Scientist: The target is an HMA domain-containing protein from Brassicaceae, possibly just one domain of it: MSVYYIEQQIMVLKVHMRCGKCRTKALKIAAETYGVTSIRLEGEDQEKLFVEGHQVEVDKLVQVLKKKVGYTQILYVSSL

The starting antibody Fv, numbered sequentially along each chain, with H: and L: distinguishing its heavy and light residues from the target's, is: VH: QVQLVQSGAEVKKPGSSVKVSCKASGYGALYYQLHWVRQAPGQGLEWMGWIIMEFGFTQYNEKFKGRVTITADKSTSTAYMELSSLRSEDTAVYYCARREPGLFYWGQGTTVTVSS VL: DIQMTQSPSSLSASVGDRVTITCKASQNIYTYLAWYQQKPGKAPKSLISSASYLQSGVPSRFSGSGSGTDFTLTISSLQPEDFATYFCQQDYSSTYTFGQGTKVEIK

The predicted pose of the binder on its target:
Amino acid sequence: MSVYYIEQQIMVLKVHMRCGKCRTKALKIAAETYGVTSIRLEGEDQEKLFVEGHQVEVDKLVQVLKKKVGYTQILYVSSL
Amino acid sequence: QVQLVQSGAEVKKPGSSVKVSCKASGYGALYYQLHWVRQAPGQGLEWMGWIIMEFGFTQYNEKFKGRVTITADKSTSTAYMELSSLRSEDTAVYYCARREPGLFYWGQGTTVTVSS
Amino acid sequence: DIQMTQSPSSLSASVGDRVTITCKASQNIYTYLAWYQQKPGKAPKSLISSASYLQSGVPSRFSGSGSGTDFTLTISSLQPEDFATYFCQQDYSSTYTFGQGTKVEIK
Repeated sequence: MSVYYIEQQIMVLKVHMRCGKCRTKALKIAAETYGVTSIRLEGEDQEKLFVEGHQVEVDKLVQVLKKKVGYTQILYVSSL
Repeated sequence: QVQLVQSGAEVKKPGSSVKVSCKASGYGALYYQLHWVRQAPGQGLEWMGWIIMEFGFTQYNEKFKGRVTITADKSTSTAYMELSSLRSEDTAVYYCARREPGLFYWGQGTTVTVSS
Repeated sequence: DIQMTQSPSSLSASVGDRVTITCKASQNIYTYLAWYQQKPGKAPKSLISSASYLQSGVPSRFSGSGSGTDFTLTISSLQPEDFATYFCQQDYSSTYTFGQGTKVEIK
């Protein structure tokens, strides 16, 4: 029983959020995304969305954010 | 370290309401999903809903929607679960549980007894 | 909702026995399954995450296996402190569900 595959994902997404409603929408989309366990906003402009979970379909989350909120860029994805 | 401390046991009459508290400590307490799960005597576990305290986002098991309300006080890192219109079948141990990737960390449980 | 069916519902065993508990999901949950131990009057305790990943502090006599719909918890040599109820929980769906539990009793 040695090392197994990744159980925990940590991802940092830069999301262009033009308003308070856009910020709330991004947070809600992430919070309700399958596999997500925690969320927060960071950075001086509150444009970095930190998401923790496992087996999150990151590309799908990014596409939903692009469609419903704004430009979205993956800054970091942990595979550990 | 993650710690979840719940309020004490309650004895309630049918038709009344109960409000159970869960104080969450440790890094990130406000940002994690905090779940409520109950266990009737001799029965399995039943998920009721969750809250992310920082933002007040909630999701409920539809079975309980309309009778359960989950709220939070961010300043004390405390979540509350209120169940209304109590019936004898609501007699159970109510747990809060912090969701981590792949598992839950559980509070000690709060026994709620509904009797006439 | 994803139904989780455990078997057996109870079993009797002696110290030193090998114990096997199964959990079946009503649909593919990949490896998103956790195992918990619960002693009377106590909160559940995490044993295994992601079907087979042993939690810190859990004795190595506990192991988990499986993927898809069929999962197994094994205790290789039952100890006195292992008499408890064990249940599985799927972590795949946003409506989380638990198995009904398997009570392990002294023979």

Colleague: Every structure and outcome here is computed, and none rests on a measurement.

Scientist: What does H:p.Tyr31Ser/H:p.Phe57Tyr/L:p.Tyr92Gln do?

Colleague: H:Tyr31 pairs backbones with Ile39 and rests against Arg40, H:Phe57 covers Thr24, Leu27, Lys28, Ala31 and Ile39, and L:Tyr92 grazes Tyr34. Predicted affinity decreases sharply, so the starting design remains our reference. No reliable binding arrangement emerges, and no single mutation can be blamed.

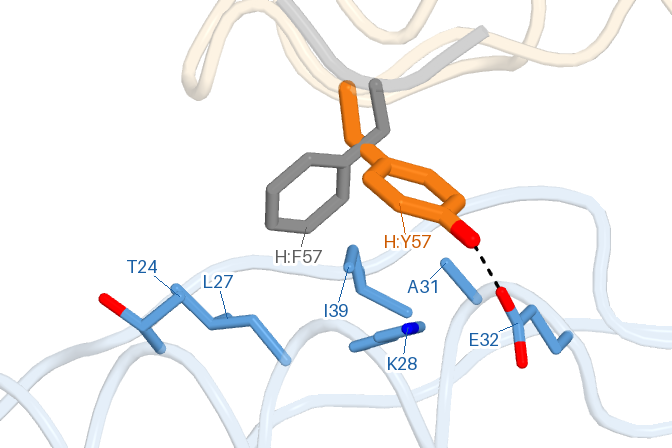
H:p.Phe57Tyr near Leu27, Lys28 and Ala31, with the old side chain gray, the new one orange and target residues blue. Here and below, any dashes link polar atoms that lie close in one sampled model; a bond that most other predictions lack is treated as absent in the text.

Scientist: And H:p.Ile52Met/H:p.Pro101Asp/L:p.Tyr53Gln?

Colleague: H:Ile52 meets Ile39, H:Pro101 in CDR-H3 nestles against Gln8, Gly53 and His54, and L:Tyr53 brushes Tyr4. Again, predicted affinity decreases greatly. The antibody's placement is too uncertain for contacts to explain why.

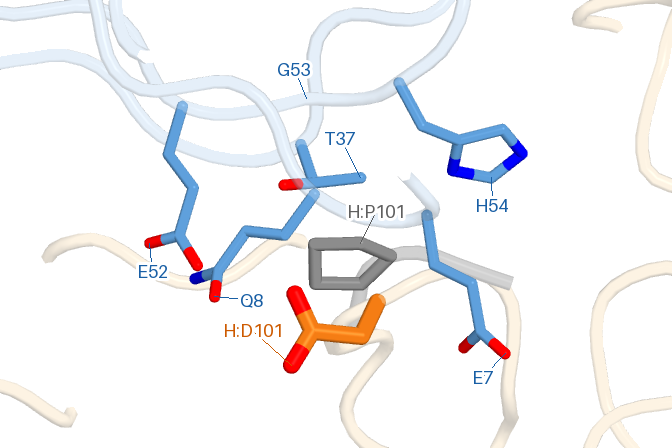
H:p.Pro101Asp, overlaid on the earlier design's pose, near Gln8, Glu52 and His54.

Scientist: What about H:p.Phe55Leu/L:p.Tyr92Trp?

Colleague: H:Phe55 in CDR-H2 lies against Leu27 and Ile39, while L:Tyr92 in CDR-L3 just reaches Tyr34. There is a large decrease in predicted affinity, with no dependable structure. Leucine may cover that hydrophobic patch poorly, or tryptophan may be too bulky.

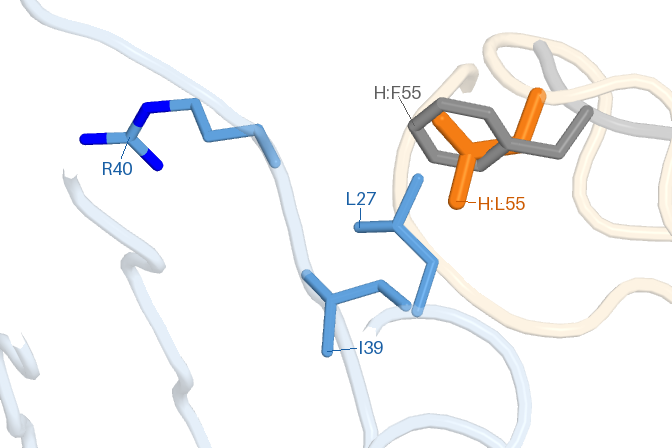
H:p.Phe55Leu beside Leu27, Ile39 and Arg40.

Scientist: How does H:p.Phe55Tyr/L:p.Tyr53Arg/L:p.Tyr92Ser fare?

Colleague: This changes the same ring on Leu27 and Ile39, plus the tyrosines skimming Tyr4 and Tyr34. Predicted affinity increases, and this variant becomes the reference. H:Tyr55 keeps the ring's contacts, adds Arg40 and hydrogen-bonds to the Leu41 backbone. L:Arg53 meets Tyr5, L:Ser92 stays marginal, and H:Tyr31 gains packing against Ile39. The new hydroxyl plausibly anchors the ring to the target's strand, though the three mutations share the credit.

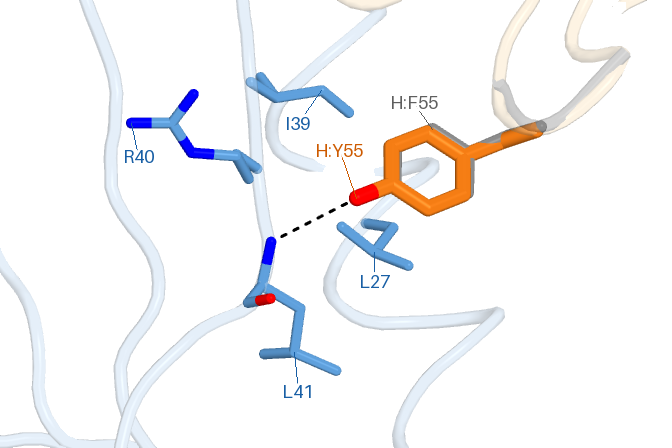
H:p.Phe55Tyr with Leu27, Ile39, Arg40 and Leu41.

Scientist: What follows from H:p.Tyr55His/H:p.Pro101Arg?

Colleague: The tyrosine holds that patch and Leu41, and the proline touches Gln8 and His54. Predicted affinity decreases steeply, leaving no trustworthy pose. Histidine offers less hydrophobic surface and arginine adds bulk and charge; either might be responsible.

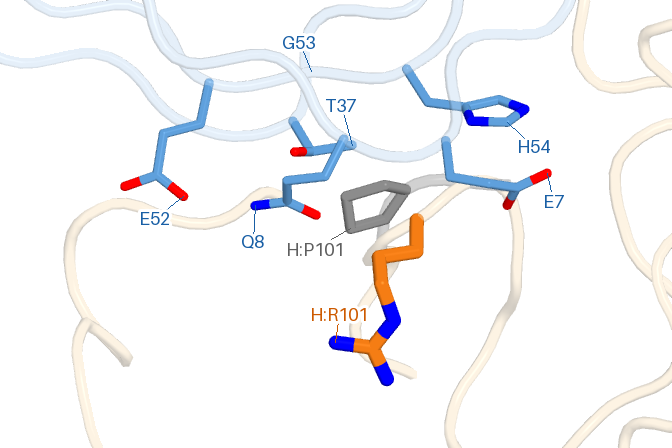
H:p.Pro101Arg near Gln8, Thr37 and His54.

Scientist: And H:p.Phe57Trp/L:p.Gln55Pro?

Colleague: H:Phe57 sits against the target's helix and Ile39, whereas L:Gln55 in CDR-L2 has no lasting contact. Predicted affinity decreases markedly, and the complex is unresolved. Tryptophan could crowd the helix, or proline could distort its own loop.

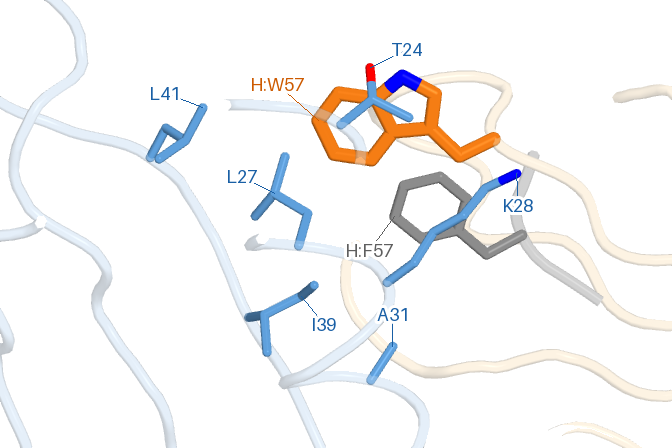
H:p.Phe57Trp among Thr24, Leu27, Lys28 and Ile39.

Scientist: What does H:p.Pro101Val do alone?

Colleague: It replaces the ring touching Gln8 and His54, and predicted affinity decreases greatly. Valine retains both contacts and adds Glu7, while H:Tyr32 loses packing with Glu52 and H:Ile52 with Ala31. These shifts don't clearly explain the loss. Since aspartate and arginine here also accompany large decreases, proline's constrained backbone may shape the loop.

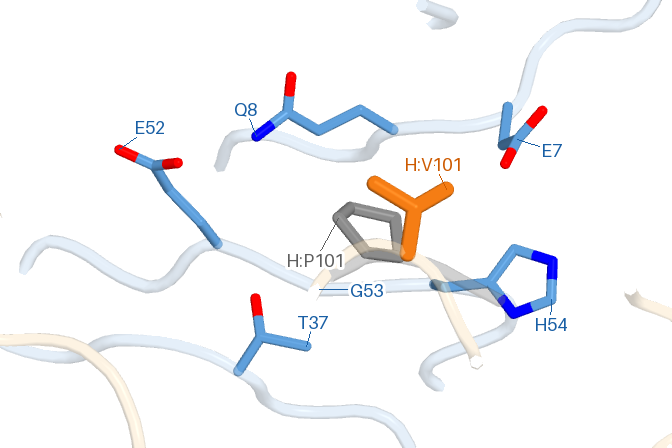
H:p.Pro101Val beside Glu7, Gln8 and His54.

Scientist: How about L:p.Arg53Leu?

Colleague: This CDR-L2 arginine leans on Tyr5. Predicted affinity is essentially unchanged, so arginine stays. Leucine meets Ile6 instead, H:Pro101 reaches Thr37, and L:Tyr32 and L:Asp91 reach Tyr34. The positive charge seems dispensable.

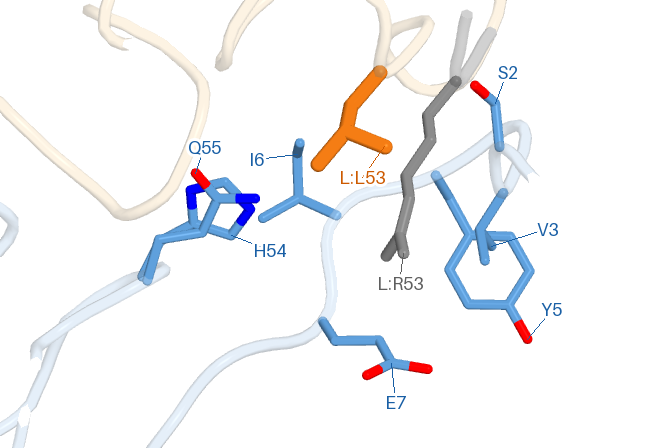
L:p.Arg53Leu near Tyr5, Ile6 and Glu7.

Scientist: And H:p.Tyr55Val/L:p.Ser49Phe?

Colleague: H:Tyr55 spans Leu27, Ile39 and Arg40 and bonds to Leu41; the framework residue L:Ser49 hydrogen-bonds to Glu7. Predicted affinity decreases sharply, without a credible pose. Neither new side chain can hydrogen-bond, which may contribute.

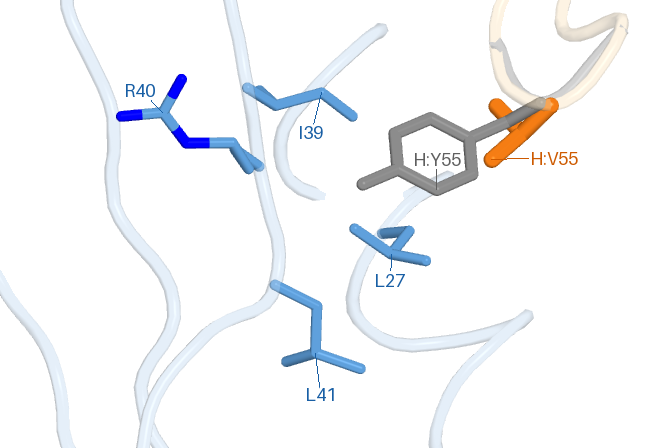
H:p.Tyr55Val, overlaid on the earlier design's pose, with Leu27, Ile39 and Leu41.

Scientist: What happens with H:p.Tyr32Arg?

Colleague: This CDR-H1 tyrosine contacts Thr37 and Ser38, and both touches and hydrogen-bonds to Glu52. Predicted affinity holds about level, and the reference stands. Arginine keeps Ser38, bonds to Thr37 and forms a salt bridge with Glu52. H:Tyr31 gains a backbone bond to Ser38, while H:Ile52 leaves Ala31. The bridge may only repay the cost of stripping water from the charges.

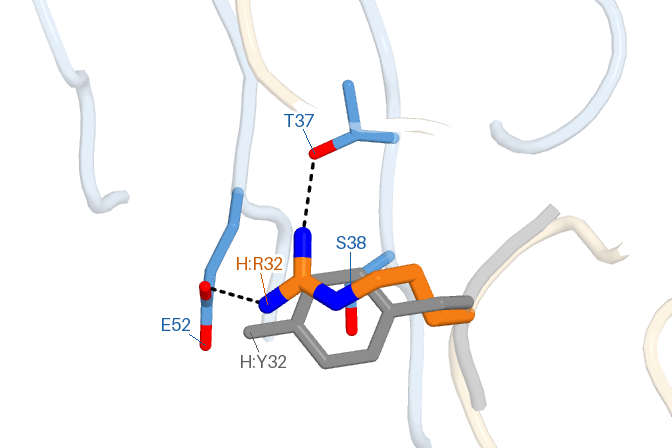
H:p.Tyr32Arg with Thr37, Ser38 and Glu52.

Scientist: What about H:p.Tyr55Leu/H:p.Phe57Leu?

Colleague: Both rings touch Leu27 and Ile39, between the target's helix and strand. Replacing them decreases predicted affinity greatly. No reliable contacts emerge, and this pair alone cannot tell us which ring matters.

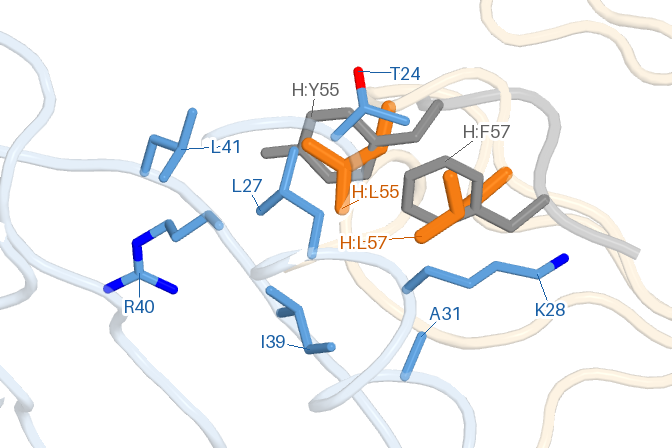
H:p.Tyr55Leu/H:p.Phe57Leu near Leu27, Lys28, Ile39 and Leu41.

Scientist: And H:p.Gly102Tyr/L:p.Tyr32Ile?

Colleague: H:Gly102 scarcely reaches Glu7 and His54, and L:Tyr32 in CDR-L1 rests on Gln55. Predicted affinity decreases. Yet H:Tyr102 lies against Glu7 and Gln8 and bonds to their backbones, L:Ile32 touches Tyr34 and Gln55, and H:Pro101 gains a backbone bond to His54. The contacts don't explain the result; losing glycine might strain CDR-H3.

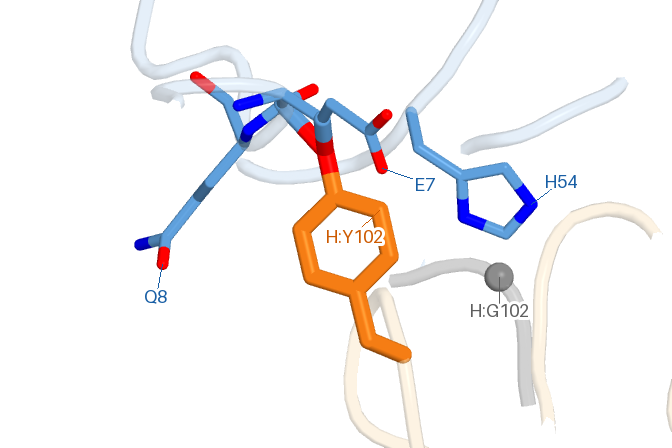
H:p.Gly102Tyr beside Glu7, Gln8 and His54.

Scientist: What does L:p.Thr31Ser do?

Colleague: This CDR-L1 threonine has no persistent target partner. Predicted affinity stays much the same, so threonine is retained. Serine finds no partner either, and a new salt bridge from L:Arg53 to Glu7 brings no evident benefit.

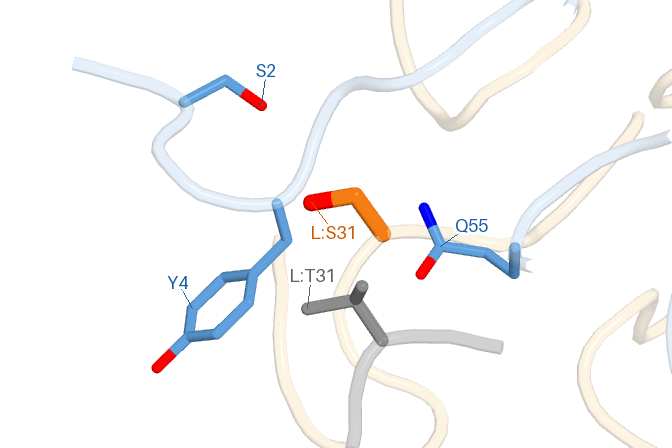
L:p.Thr31Ser with Ser2, Tyr4 and Gln55.

Scientist: And H:p.Phe57Leu by itself?

Colleague: The phenylalanine contacts Thr24, Leu27, Lys28, Ala31 and Ile39. Predicted affinity increases, making this the reference. Leucine touches only Leu27 and Lys28. Elsewhere, L:Tyr32 gains Tyr34, while packing of H:Tyr32 with Glu52 and H:Ile52 with Ala31 disappears. A smaller hydrophobic side chain may fit the helix more comfortably. The double-leucine variant differs from this one only at H:55, so its decrease traces to losing that tyrosine.

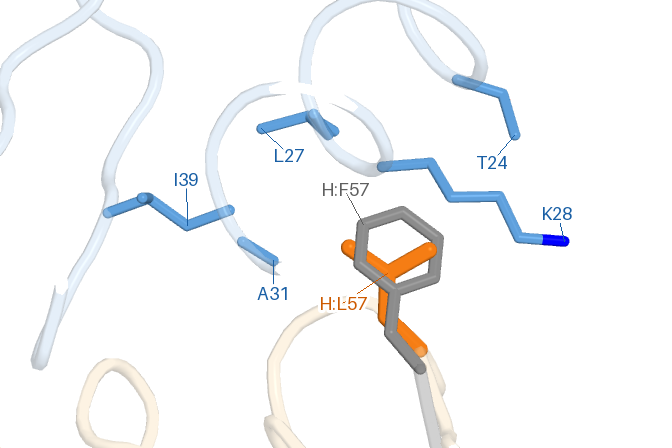
H:p.Phe57Leu among Thr24, Leu27, Lys28 and Ala31.

Scientist: How does H:p.Gln33Arg/H:p.Glu100Ser/L:p.Asp91Phe fare?

Colleague: H:Gln33 bonds to the backbones of Ala31, Val36 and Thr37, H:Glu100 grazes Thr37, and L:Asp91 meets Tyr34. A large decrease in predicted affinity follows. Arginine preserves those bonds, serine has no stable contact, and phenylalanine lies against His54, while L:Thr31 and L:Tyr32 gain bonds to Gln55. Contacts offer no clear cause, though adding a positive charge and removing two negative ones could upset the local balance.

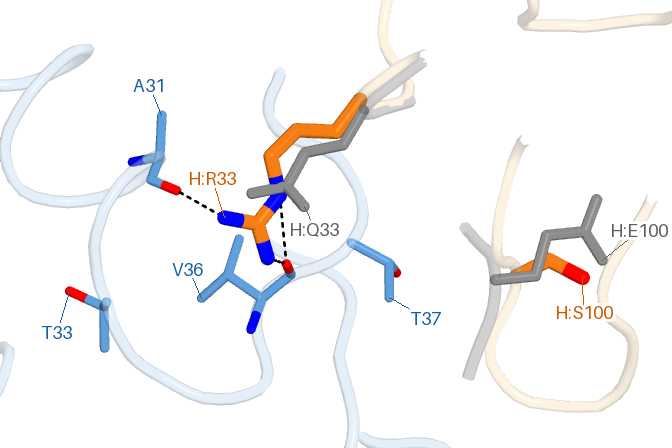
H:p.Gln33Arg/H:p.Glu100Ser near Ala31, Val36 and Thr37.

Scientist: What about H:p.Tyr32His/L:p.Asp91Glu?

Colleague: H:Tyr32 touches Thr37 and Ser38 and bonds to Glu52; L:Asp91 in CDR-L3 rests against Tyr34. Predicted affinity increases, and both mutations enter the reference. Histidine keeps just Ser38, while glutamate hydrogen-bonds to His54. Its extra methylene may provide the necessary reach, but neither mutation's effect is isolated.

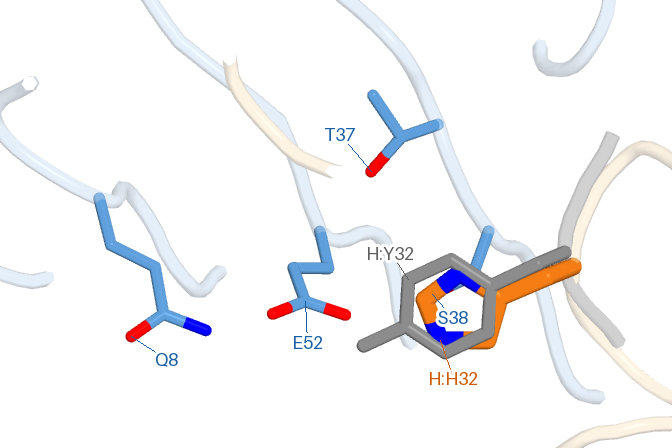
H:p.Tyr32His with Thr37, Ser38 and Glu52.

Scientist: And L:p.Ser56Asn?

Colleague: This CDR-L2 serine brushes Val3 and Tyr5. Predicted affinity is about unchanged, and serine stays. Asparagine makes no lasting contact, although H:His32 gains a bond to Glu52. The position seems peripheral.

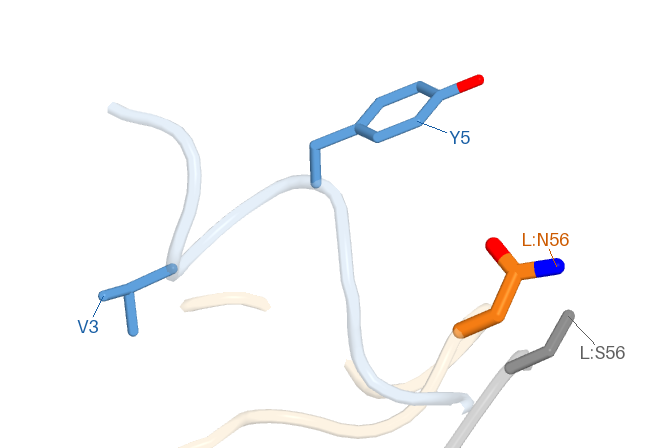
L:p.Ser56Asn near Val3 and Tyr5.

Scientist: What happens with H:p.Arg99Asn?

Colleague: This CDR-H3 arginine bonds to the Val36 backbone and lies along Thr37. Predicted affinity decreases. Asparagine only skims both residues, probably because it is too short to make the same bond.

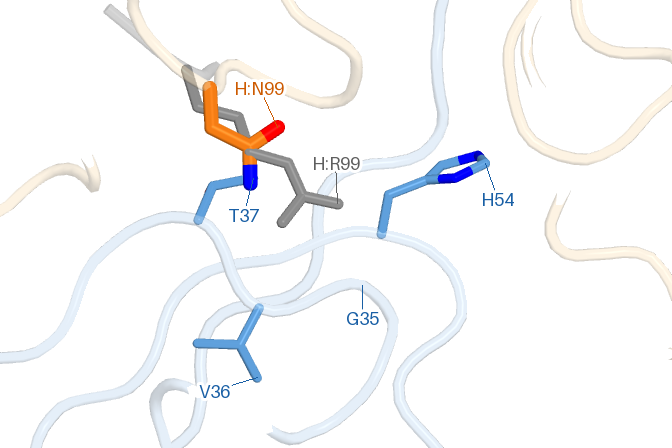
H:p.Arg99Asn beside Val36 and Thr37.

Scientist: Which design is best overall?

Colleague: It carries H:p.Tyr32His/H:p.Phe55Tyr/H:p.Phe57Leu/L:p.Tyr53Arg/L:p.Asp91Glu/L:p.Tyr92Ser. Predicted affinity increases greatly over the start, and the interface is confidently modelled. Its sequence is: VH: QVQLVQSGAEVKKPGSSVKVSCKASGYGALYHQLHWVRQAPGQGLEWMGWIIMEYGLTQYNEKFKGRVTITADKSTSTAYMELSSLRSEDTAVYYCARREPGLFYWGQGTTVTVSS VL: DIQMTQSPSSLSASVGDRVTITCKASQNIYTYLAWYQQKPGKAPKSLISSASRLQSGVPSRFSGSGSGTDFTLTISSLQPEDFATYFCQQESSSTYTFGQGTKVEIK

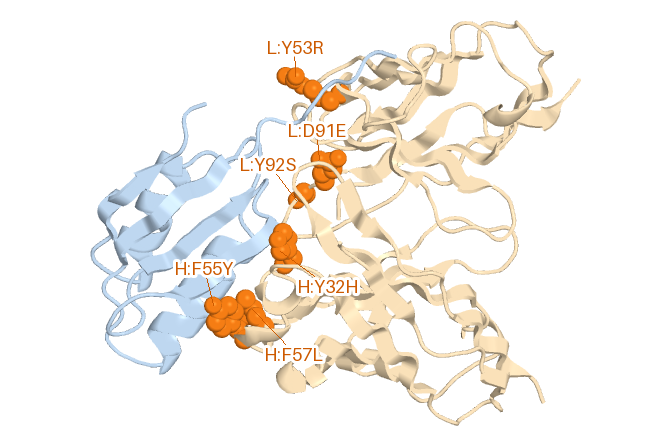
The whole final complex, with the target pale blue, the binder pale orange and side chains that differ from the start as orange spheres.

Scientist: So what does this target want from a binder?

Colleague: The predictions favor gripping the target's backbone from Val36 to Leu41. H:Tyr31 and H:Gln33 pair backbones with Ile39 and Thr37, and the long H:Arg99 reaches Val36. H:55 does best with an aromatic ring over Leu27 and Ile39, apparently helped by a hydroxyl for Leu41, while H:57 prefers leucine to phenylalanine against the helix. Around His54, the predictions favor proline at H:101 and, less certainly, glycine at H:102. Glutamate at L:91 and histidine at H:32 are supported as a pair, while L:31, L:53 and L:56 tolerate their single mutations.

They argue against shortening H:Arg99 or replacing H:Pro101 or the ring of H:Tyr55. Combined mutations also suggest caution with extra bulk at H:57 and added positive charge around H:33, H:100 and L:91. Avoid pursuing contacts for their own sake, since in these predictions fit and loop shape appear to matter more.